# A minibinder against a CENP-V/GFA domain

## The target surface

The surface that this binder covered was a patch of strands bordered by loops. The strands offered mostly hydrophobic side chains, while the loops added aromatic rings, prolines and some positive charges. It belonged to a CENP-V/GFA domain-containing protein from Burkholderiales.

This was the target's sequence: MEASSGGCTCGQIQYSIGGPALQLVACHCGMCRRMTGAPFSSYLVVKEAQFDVTAADDSLASYAVTERATRHFCRRCGTPVFNTNPHTYTGLVMLYLGTVQGHETLVPGVAIFCEDKLPWVSLPEAAKPFAAAPRR

And this was the starting design, a minibinder of 92 residues: QNVTVDGLTYTPAAYEVLKEVMQAMADNMEKLVAEADETEHEFHEFMPLLYHWVYIARQKGETEVADKMYARLKALEAAFEKMMEELEKANQ

In silico complex, binder last:
């Protein structure tokens, strides 16, 4: 797969990907919905060492979503661009699919937290669904 | 030889990167469960990615690698359930 670049809505954050996308995931958990304002989120998993991001005017901001997870976004336009979790996802970056150039041709192969999926959302035919949600 | 799974095509070099990353992810999860770290959310994120990796490895024809990881994941699920039961008892 050749997802090679992307960025935020206003263009101040731009990134390149110098290596392969490892997985493309659709996450239906409530936190992903809240963090993006969308009915679910999709992200590409790539190695951090092959991810290069530039940001004009100090536009790359961050928010600690949990003690382990950090959302990175554009402070000018608000676009959530990627997440990191160096404790648990060591050396990896999760790129929000909608920021990837050419994303319209990409389909998630894995769907997680499907027990939390909104009832009107359909899964892509190719996606392997995983119902598992944390026992509460 | 390339392998294509669910819209992603892996060259031989890309497949080797995926293999390395997934084995490290499994190692990390085993460590966290063994240390009784409360990582329930991450467990439910990782296990689907790891099972999907097993499928990719089988499509590549690396059946022994896939079977070995599958057995690791089954053992990891059992260990996780035991960890959660022990944590629940400790909170009573």
């Amino acid at each position: 797969m050749e997802a090679s670049s992307g960025g935020c809505t206003c263009g101040q954050i731009q990134y390149s990907i110098g290596g392969p996308a490892l997985q493309l995931v659709a996450c239906h958990c409530g936190m992903c919905r809240r963090m993006t304002g969308a009915p679910f989120s999709s992200y590409l998993v790539v190695k951090e060492a092959q991810f290069d991001v530039t940001a004009a005017d100090d536009s790359l901001a961050s928010y600690a979503v949990t003690e382990r997870a950090t959302r990175h976004f554009c402070r000018r336009c608000g676009t959530p661009v990627f997440n990191t979790n160096p404790h648990t996802y060591t050396g990896l970056v999760m790129l929000y699919l909608g920021t990837v150039q050419g994303h319209e041709t990409l389909v998630p192969g894995v769907a997680i937290f499907c027990e939390d999926k909104l009832p009107w959302v359909s899964l892509p035919e190719a996606a392997k669904p995983f119902a598992a949600a944390p026992r509460r | 030889q390339n392998v294509t799974v669910d819209g992603l095509t892996y060259t031989p070099a890309a497949y080797e990167v995926l293999k390395e990353v997934m084995q490290a992810m499994a190692d990390n999860m085993e460590k966290l469960v063994a240390e009784a770290d409360e990582t329930e959310h991450e467990f439910h994120e990782f296990m689907p990615l790891l099972y999907h990796w097993v499928y990719i490895a089988r499509q590549k024809g690396e059946t022994e690698v896939a079977d070995k990881m599958y057995a690791r994941l089954k053992a990891l699920e059992a260990a996780f359930e035991k960890m959660m039961e022990e944590l629940e008892k400790a909170n009573q």

The binder met the target with a loop, a strand and its first helix, followed by a connecting loop and its second helix. Each trial made one or more swaps in the binder and compared the result with the running best. Every structure was computed, and every verdict on binding came from a prediction of the interface, not a measurement.

## Around the target's Arg68 and Tyr89

Trial 1 was Asp37Glu, and by the model it was about as likely to bind as the start. In the binder's connecting loop, aspartate had formed a salt bridge with the target's Arg68. The longer glutamate kept that bridge and added a hydrogen bond to the target's His87, with no evident benefit, so aspartate stayed.

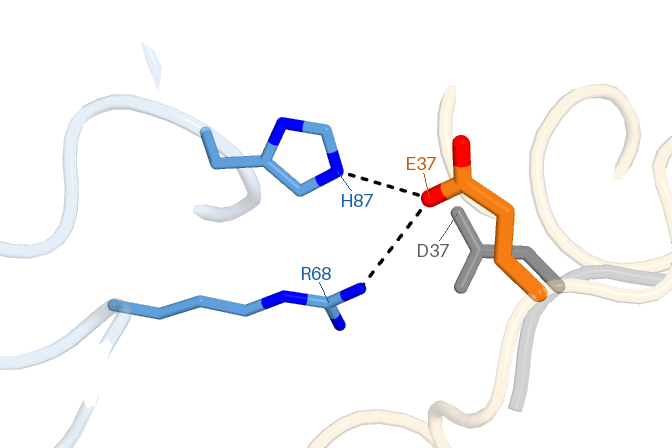
Asp37Glu, with the old side chain in gray, the new one in orange, and the target's Arg68 and His87 in blue. Each close-up shows one of several predicted models, with close polar atoms joined by dashes; a bond that most other predictions lack is treated as absent in the text.

In trial 2, Glu45Val ran level with the start in silico and was set aside. This glutamate, on the binder's second helix, had lain against the target's Tyr89, Ile112 and Phe113 and made a hydrogen bond to the tyrosine. Valine kept the packing without the bond, which suggested that the bond contributed little.

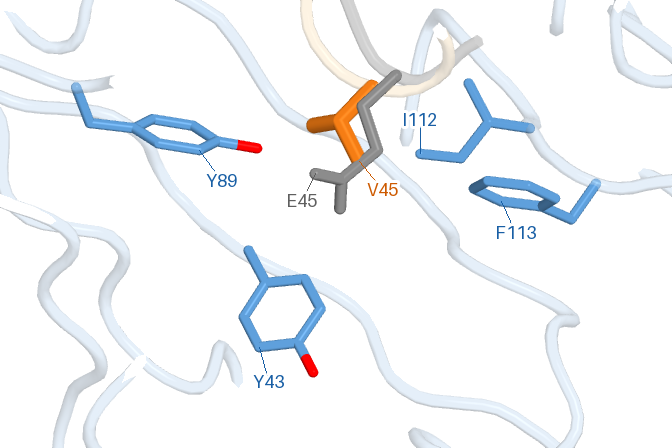
Glu45Val among the target's Tyr43, Tyr89, Ile112 and Phe113.

## The binder's loops and first helix

Asp6Gly, in trial 3, outperformed the start in silico by a wide margin and became the running best. The aspartate, in an early loop of the binder, had rested on the target's Gly109, whereas glycine only grazed the target's Val107, Pro108, Gly109 and Ala126. Removing a charge beside this largely nonpolar stretch may have helped, or glycine's flexible backbone may have let the binder settle differently.

Distant contacts shifted too. The binder's Leu8 gained packing with the target's Leu24, and its Asp37 and Glu42 gained hydrogen bonds to the target's Arg68 and Thr88, respectively. Meanwhile, the binder's Val17 and Met22 eased off the target's Lys47 and Gln23.

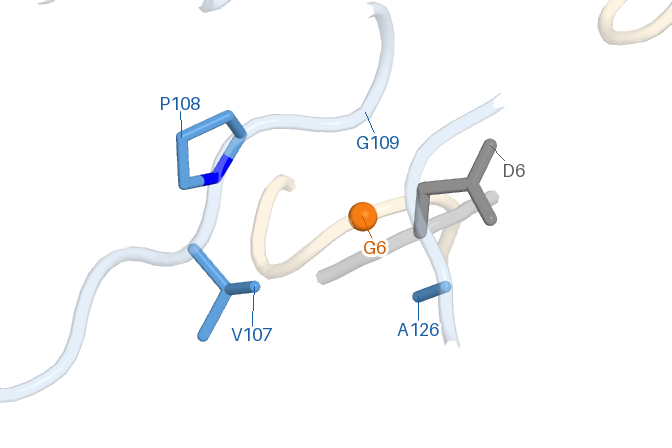
Asp6Gly beside the target's Val107, Pro108, Gly109 and Ala126.

Trial 4 tried Met22Gly, which left the modelled likelihood of binding about where it was. Methionine, on the first helix, had only brushed the target's Gln23, and glycine made no lasting contact. Some packing disappeared elsewhere, including that of the binder's Val17 on the target's Leu22. The swap was not kept.

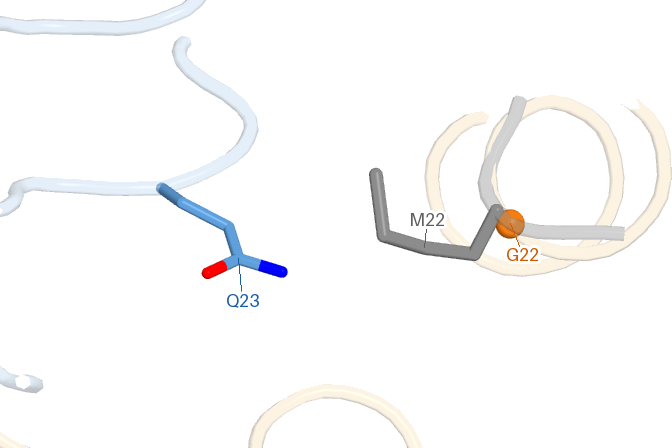
Met22Gly near the target's Gln23.

With Glu38Val in trial 5, the design was more likely to bind, by the model, and took over as the running best. Old and new side chains alike only skimmed the target's Arg68 and Thr88 from the connecting loop. Next door, the binder's Asp37 now used its backbone to hydrogen bond with the target's His87, while the binder's Glu42 lost a hydrogen bond to the target's Asn85. The loop may have adjusted, but the contacts did not clearly explain the gain.

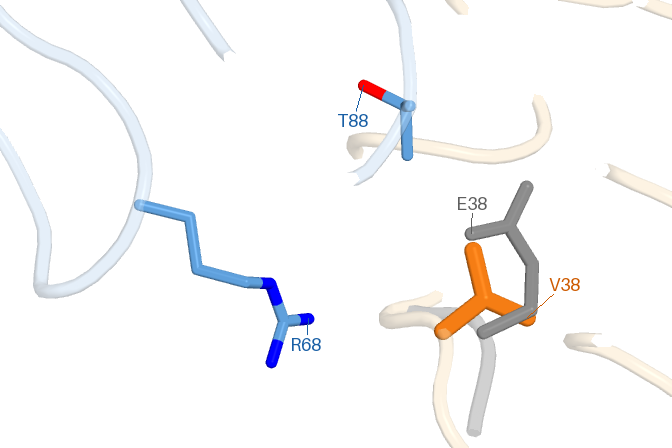
Glu38Val with the target's Arg68 and Thr88.

Trial 6, Gln1Gly, made no real difference in silico and was dropped. At the very tip of the binder's chain, neither residue stayed in touch with the target.

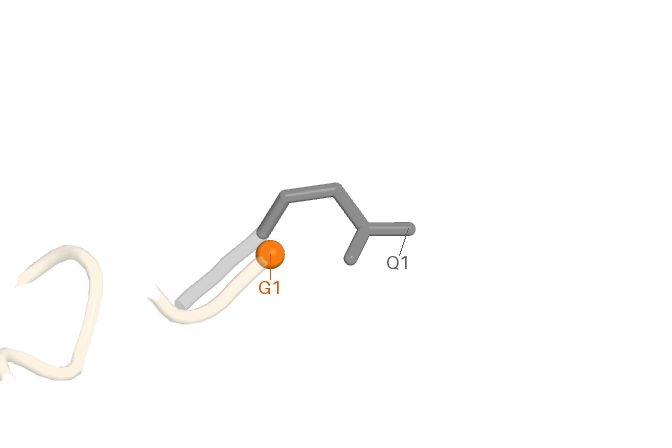
Gln1Gly, with no target residue close enough to be drawn.

## The second helix, near the target's Phe113

In trial 7, His44Glu matched the running best in silico without replacing it. Histidine had leaned on the target's Phe113 and Ala132, and glutamate reached both, along with the adjacent Ala133. Nearby, the binder's Glu45 gained a hydrogen bond to the target's Tyr89, while the binder's Glu40 lost its packing with the target's Pro134.

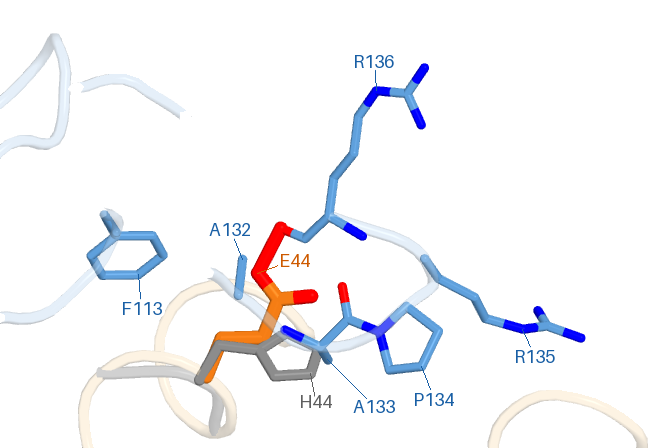
His44Glu with the target's Phe113 and the stretch from Ala132 to Arg136.

Glu40Met followed in trial 8 and was, by the model, about as likely to bind as the running best. Glutamate had sat against the target's Pro134, and methionine extended that contact to the target's Arg135. The extra packing near the end of the target's chain seemed to count for little, and glutamate remained.

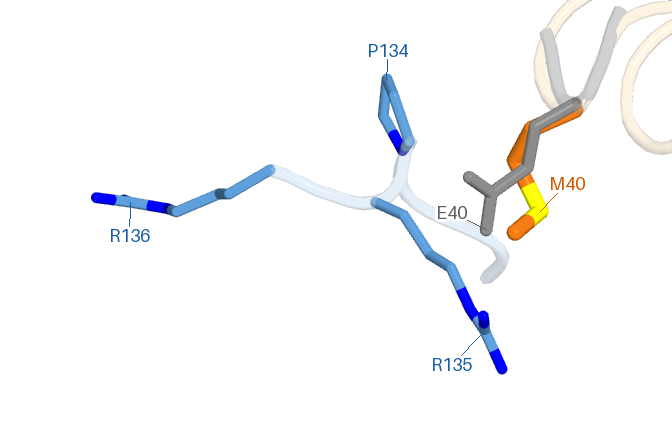
Glu40Met beside the target's Pro134, Arg135 and Arg136.

Trial 9 reversed a charge with Glu45Arg, and the result in silico was a tie. Arginine still lay against the target's Tyr89 and Phe113, lost the target's Ile112, and made a backbone hydrogen bond to the tyrosine. Acidic, nonpolar and basic residues had now fared alike here, so charge appeared unimportant at this position. The running best was unchanged.

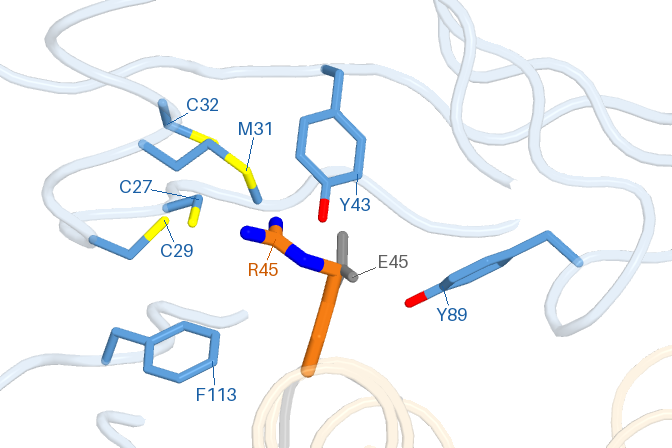
Glu45Arg among target residues including Cys29, Tyr43, Tyr89 and Phe113.

His44Asp, in trial 10, neither outperformed nor underperformed the running best in silico. The short aspartate kept histidine's contact with the target's Phe113 but not with its Ala132, suggesting that the alanine contact was dispensable. Histidine was retained.

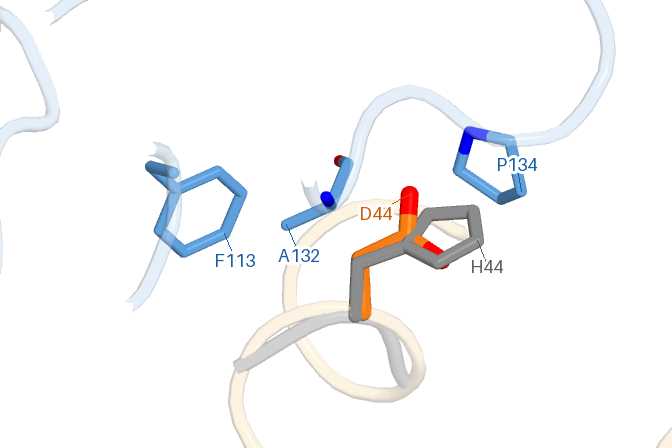
His44Asp with the target's Phe113, Ala132 and Pro134.

## From the target's Tyr89 across to Gln23

Trial 11 combined Phe46Val and Trp53Phe, and together they outperformed the running best in silico, so both were carried forward. Each made a side chain on the second helix smaller while keeping it hydrophobic. At position 46, phenylalanine had pressed on the target's Thr88, whereas valine met the target's Tyr89. At position 53, both rings made only glancing contact with the target's Gln23.

Elsewhere, the binder's Met25 and Leu32 lost their packing with the target's Leu92 and Thr88. Less bulk may have let the helices sit more comfortably, but neither swap was tried alone, so the credit belonged to the pair.

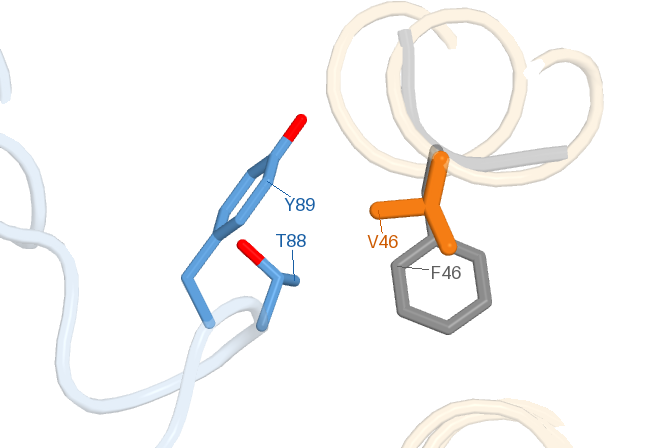
Phe46Val beside the target's Thr88 and Tyr89.

By the model, His52Asn in trial 12 left the design about equally likely to bind, and it was not adopted. Histidine, further along the second helix, had covered the target's Gln23, Gly109 and Val110. Asparagine kept the valine contact and made a hydrogen bond to the glutamine, perhaps an even exchange of packing for polar bonding.

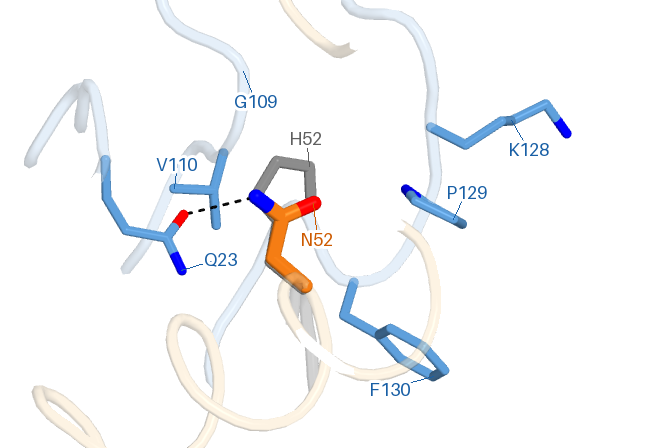
His52Asn with target residues including Gln23, Gly109, Val110 and Lys128.

## Along both helices and the connecting loop

Trial 13 brought His44Leu, which performed much like the running best in silico and was left behind. Leucine touched the target's Phe113 and Ala132, as histidine had, and added its Ala133. Every residue tried at this position reached the phenylalanine, which may be why such different chemistries were interchangeable.

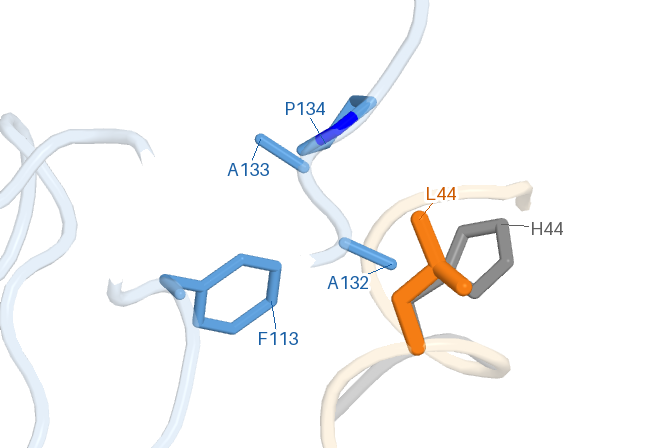
His44Leu near the target's Phe113, Ala132, Ala133 and Pro134.

For Leu18Phe, in trial 14, the model found no appreciable change in the likelihood of binding. Leucine, on the first helix, had rested against the target's Leu22, and the larger ring also reached its Gln23. The binder's His52 lost its own packing with that glutamine, so gains and losses may have cancelled. Leucine stayed.

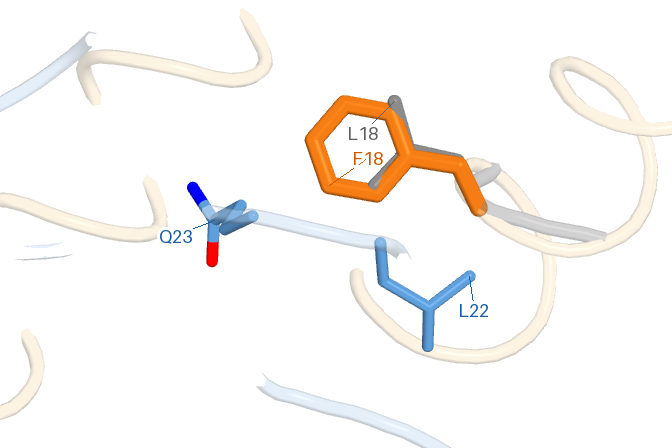
Leu18Phe against the target's Leu22 and Gln23.

Trial 15 paired His44Asp with His52Asn and came out even in silico, as each swap had separately. Aspartate kept the target's Phe113, lost its Ala132 and formed a salt bridge with its Arg135. Asparagine again traded some packing for a hydrogen bond to the target's Gln23. New polar contacts must compete with water, which may have limited their value. Neither swap was kept.

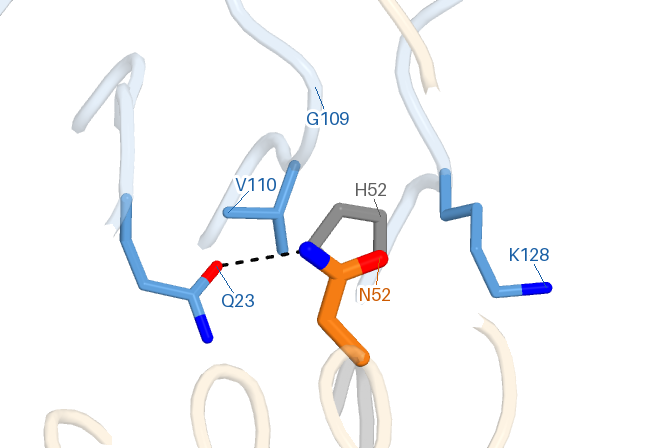
His52Asn beside the target's Gln23, Gly109, Val110 and Lys128.

Asp37Ser, in trial 16, was about as likely to bind as the running best, by the model, and did not displace it. Serine preserved the backbone hydrogen bond to the target's His87 but lost both the salt bridge and the backbone bond to its Arg68. Either those mattered little, or a new backbone hydrogen bond between the binder's Gly7 and the target's Val107 compensated.

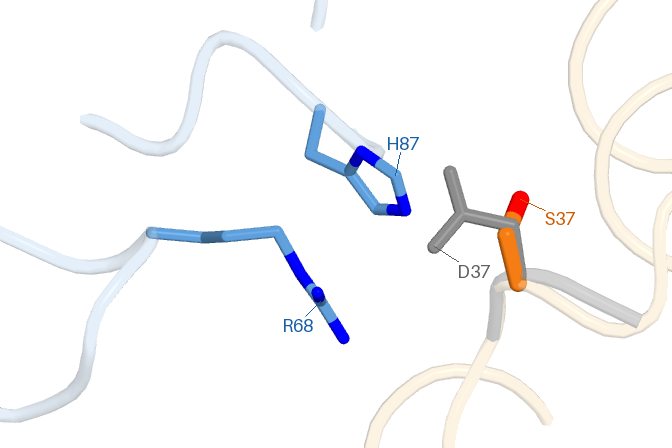
Asp37Ser with the target's Arg68 and His87.

In trial 17, His41Val and Tyr55Trp together drew level with the running best in silico and were not carried forward. On the second helix, histidine had touched the target's Cys29 and Phe113, while valine met its Pro134 instead. Tryptophan lay along the target's Lys128, just as tyrosine had. The separate effects of these swaps remained unknown.

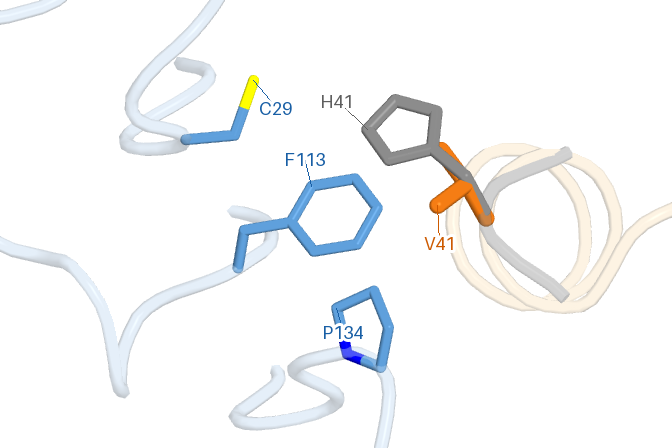
His41Val among the target's Cys29, Phe113 and Pro134.

## The whole interface

The best design overall was that of trial 11, carrying Asp6Gly, Glu38Val, Phe46Val and Trp53Phe. It far outperformed the start in silico, and its interface was predicted with confidence.

This was its sequence: QNVTVGGLTYTPAAYEVLKEVMQAMADNMEKLVAEADVTEHEFHEVMPLLYHFVYIARQKGETEVADKMYARLKALEAAFEKMMEELEKANQ

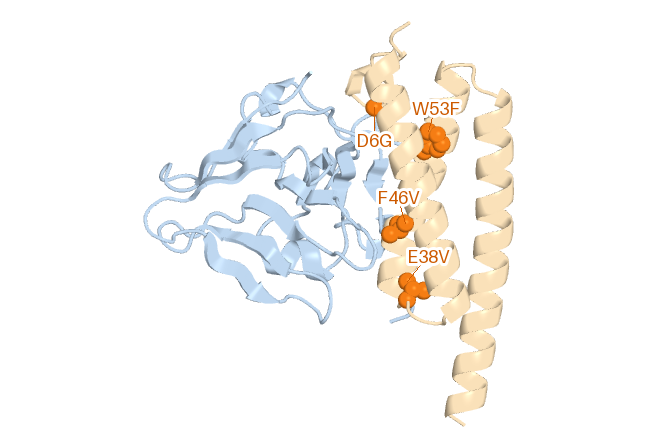
The final complex, with the target in pale blue, the binder in pale orange, and side chains that differ from the start as orange spheres.

So what did this target want? The predictions favored a broad, largely hydrophobic face. The binder's Leu8, Tyr10, Ala14, Val17, Leu18 and Val21 covered the target's stretch from Pro20 to Leu24. The binder's Pro48, Leu49 and Tyr51 covered the target's Val25, Ile112 and Phe130, and its acidic Asp37, Glu42 and Glu81 paired with the target's Arg68 or Arg135. Most of these positions were never varied, so their roles rested on modelled contacts alone.

The clearest predicted preferences in the binder were glycine at 6, valine at 38, and valine at 46 together with phenylalanine at 53. Positions 44 and 45 accepted quite different side chains, all of which reached the target's Phe113. The choices to avoid, by the model, were aspartate at 6, glutamate at 38, and the bulkier pairing of Phe46 with Trp53. An added hydrogen bond or salt bridge was not enough, on its own, to improve predicted binding.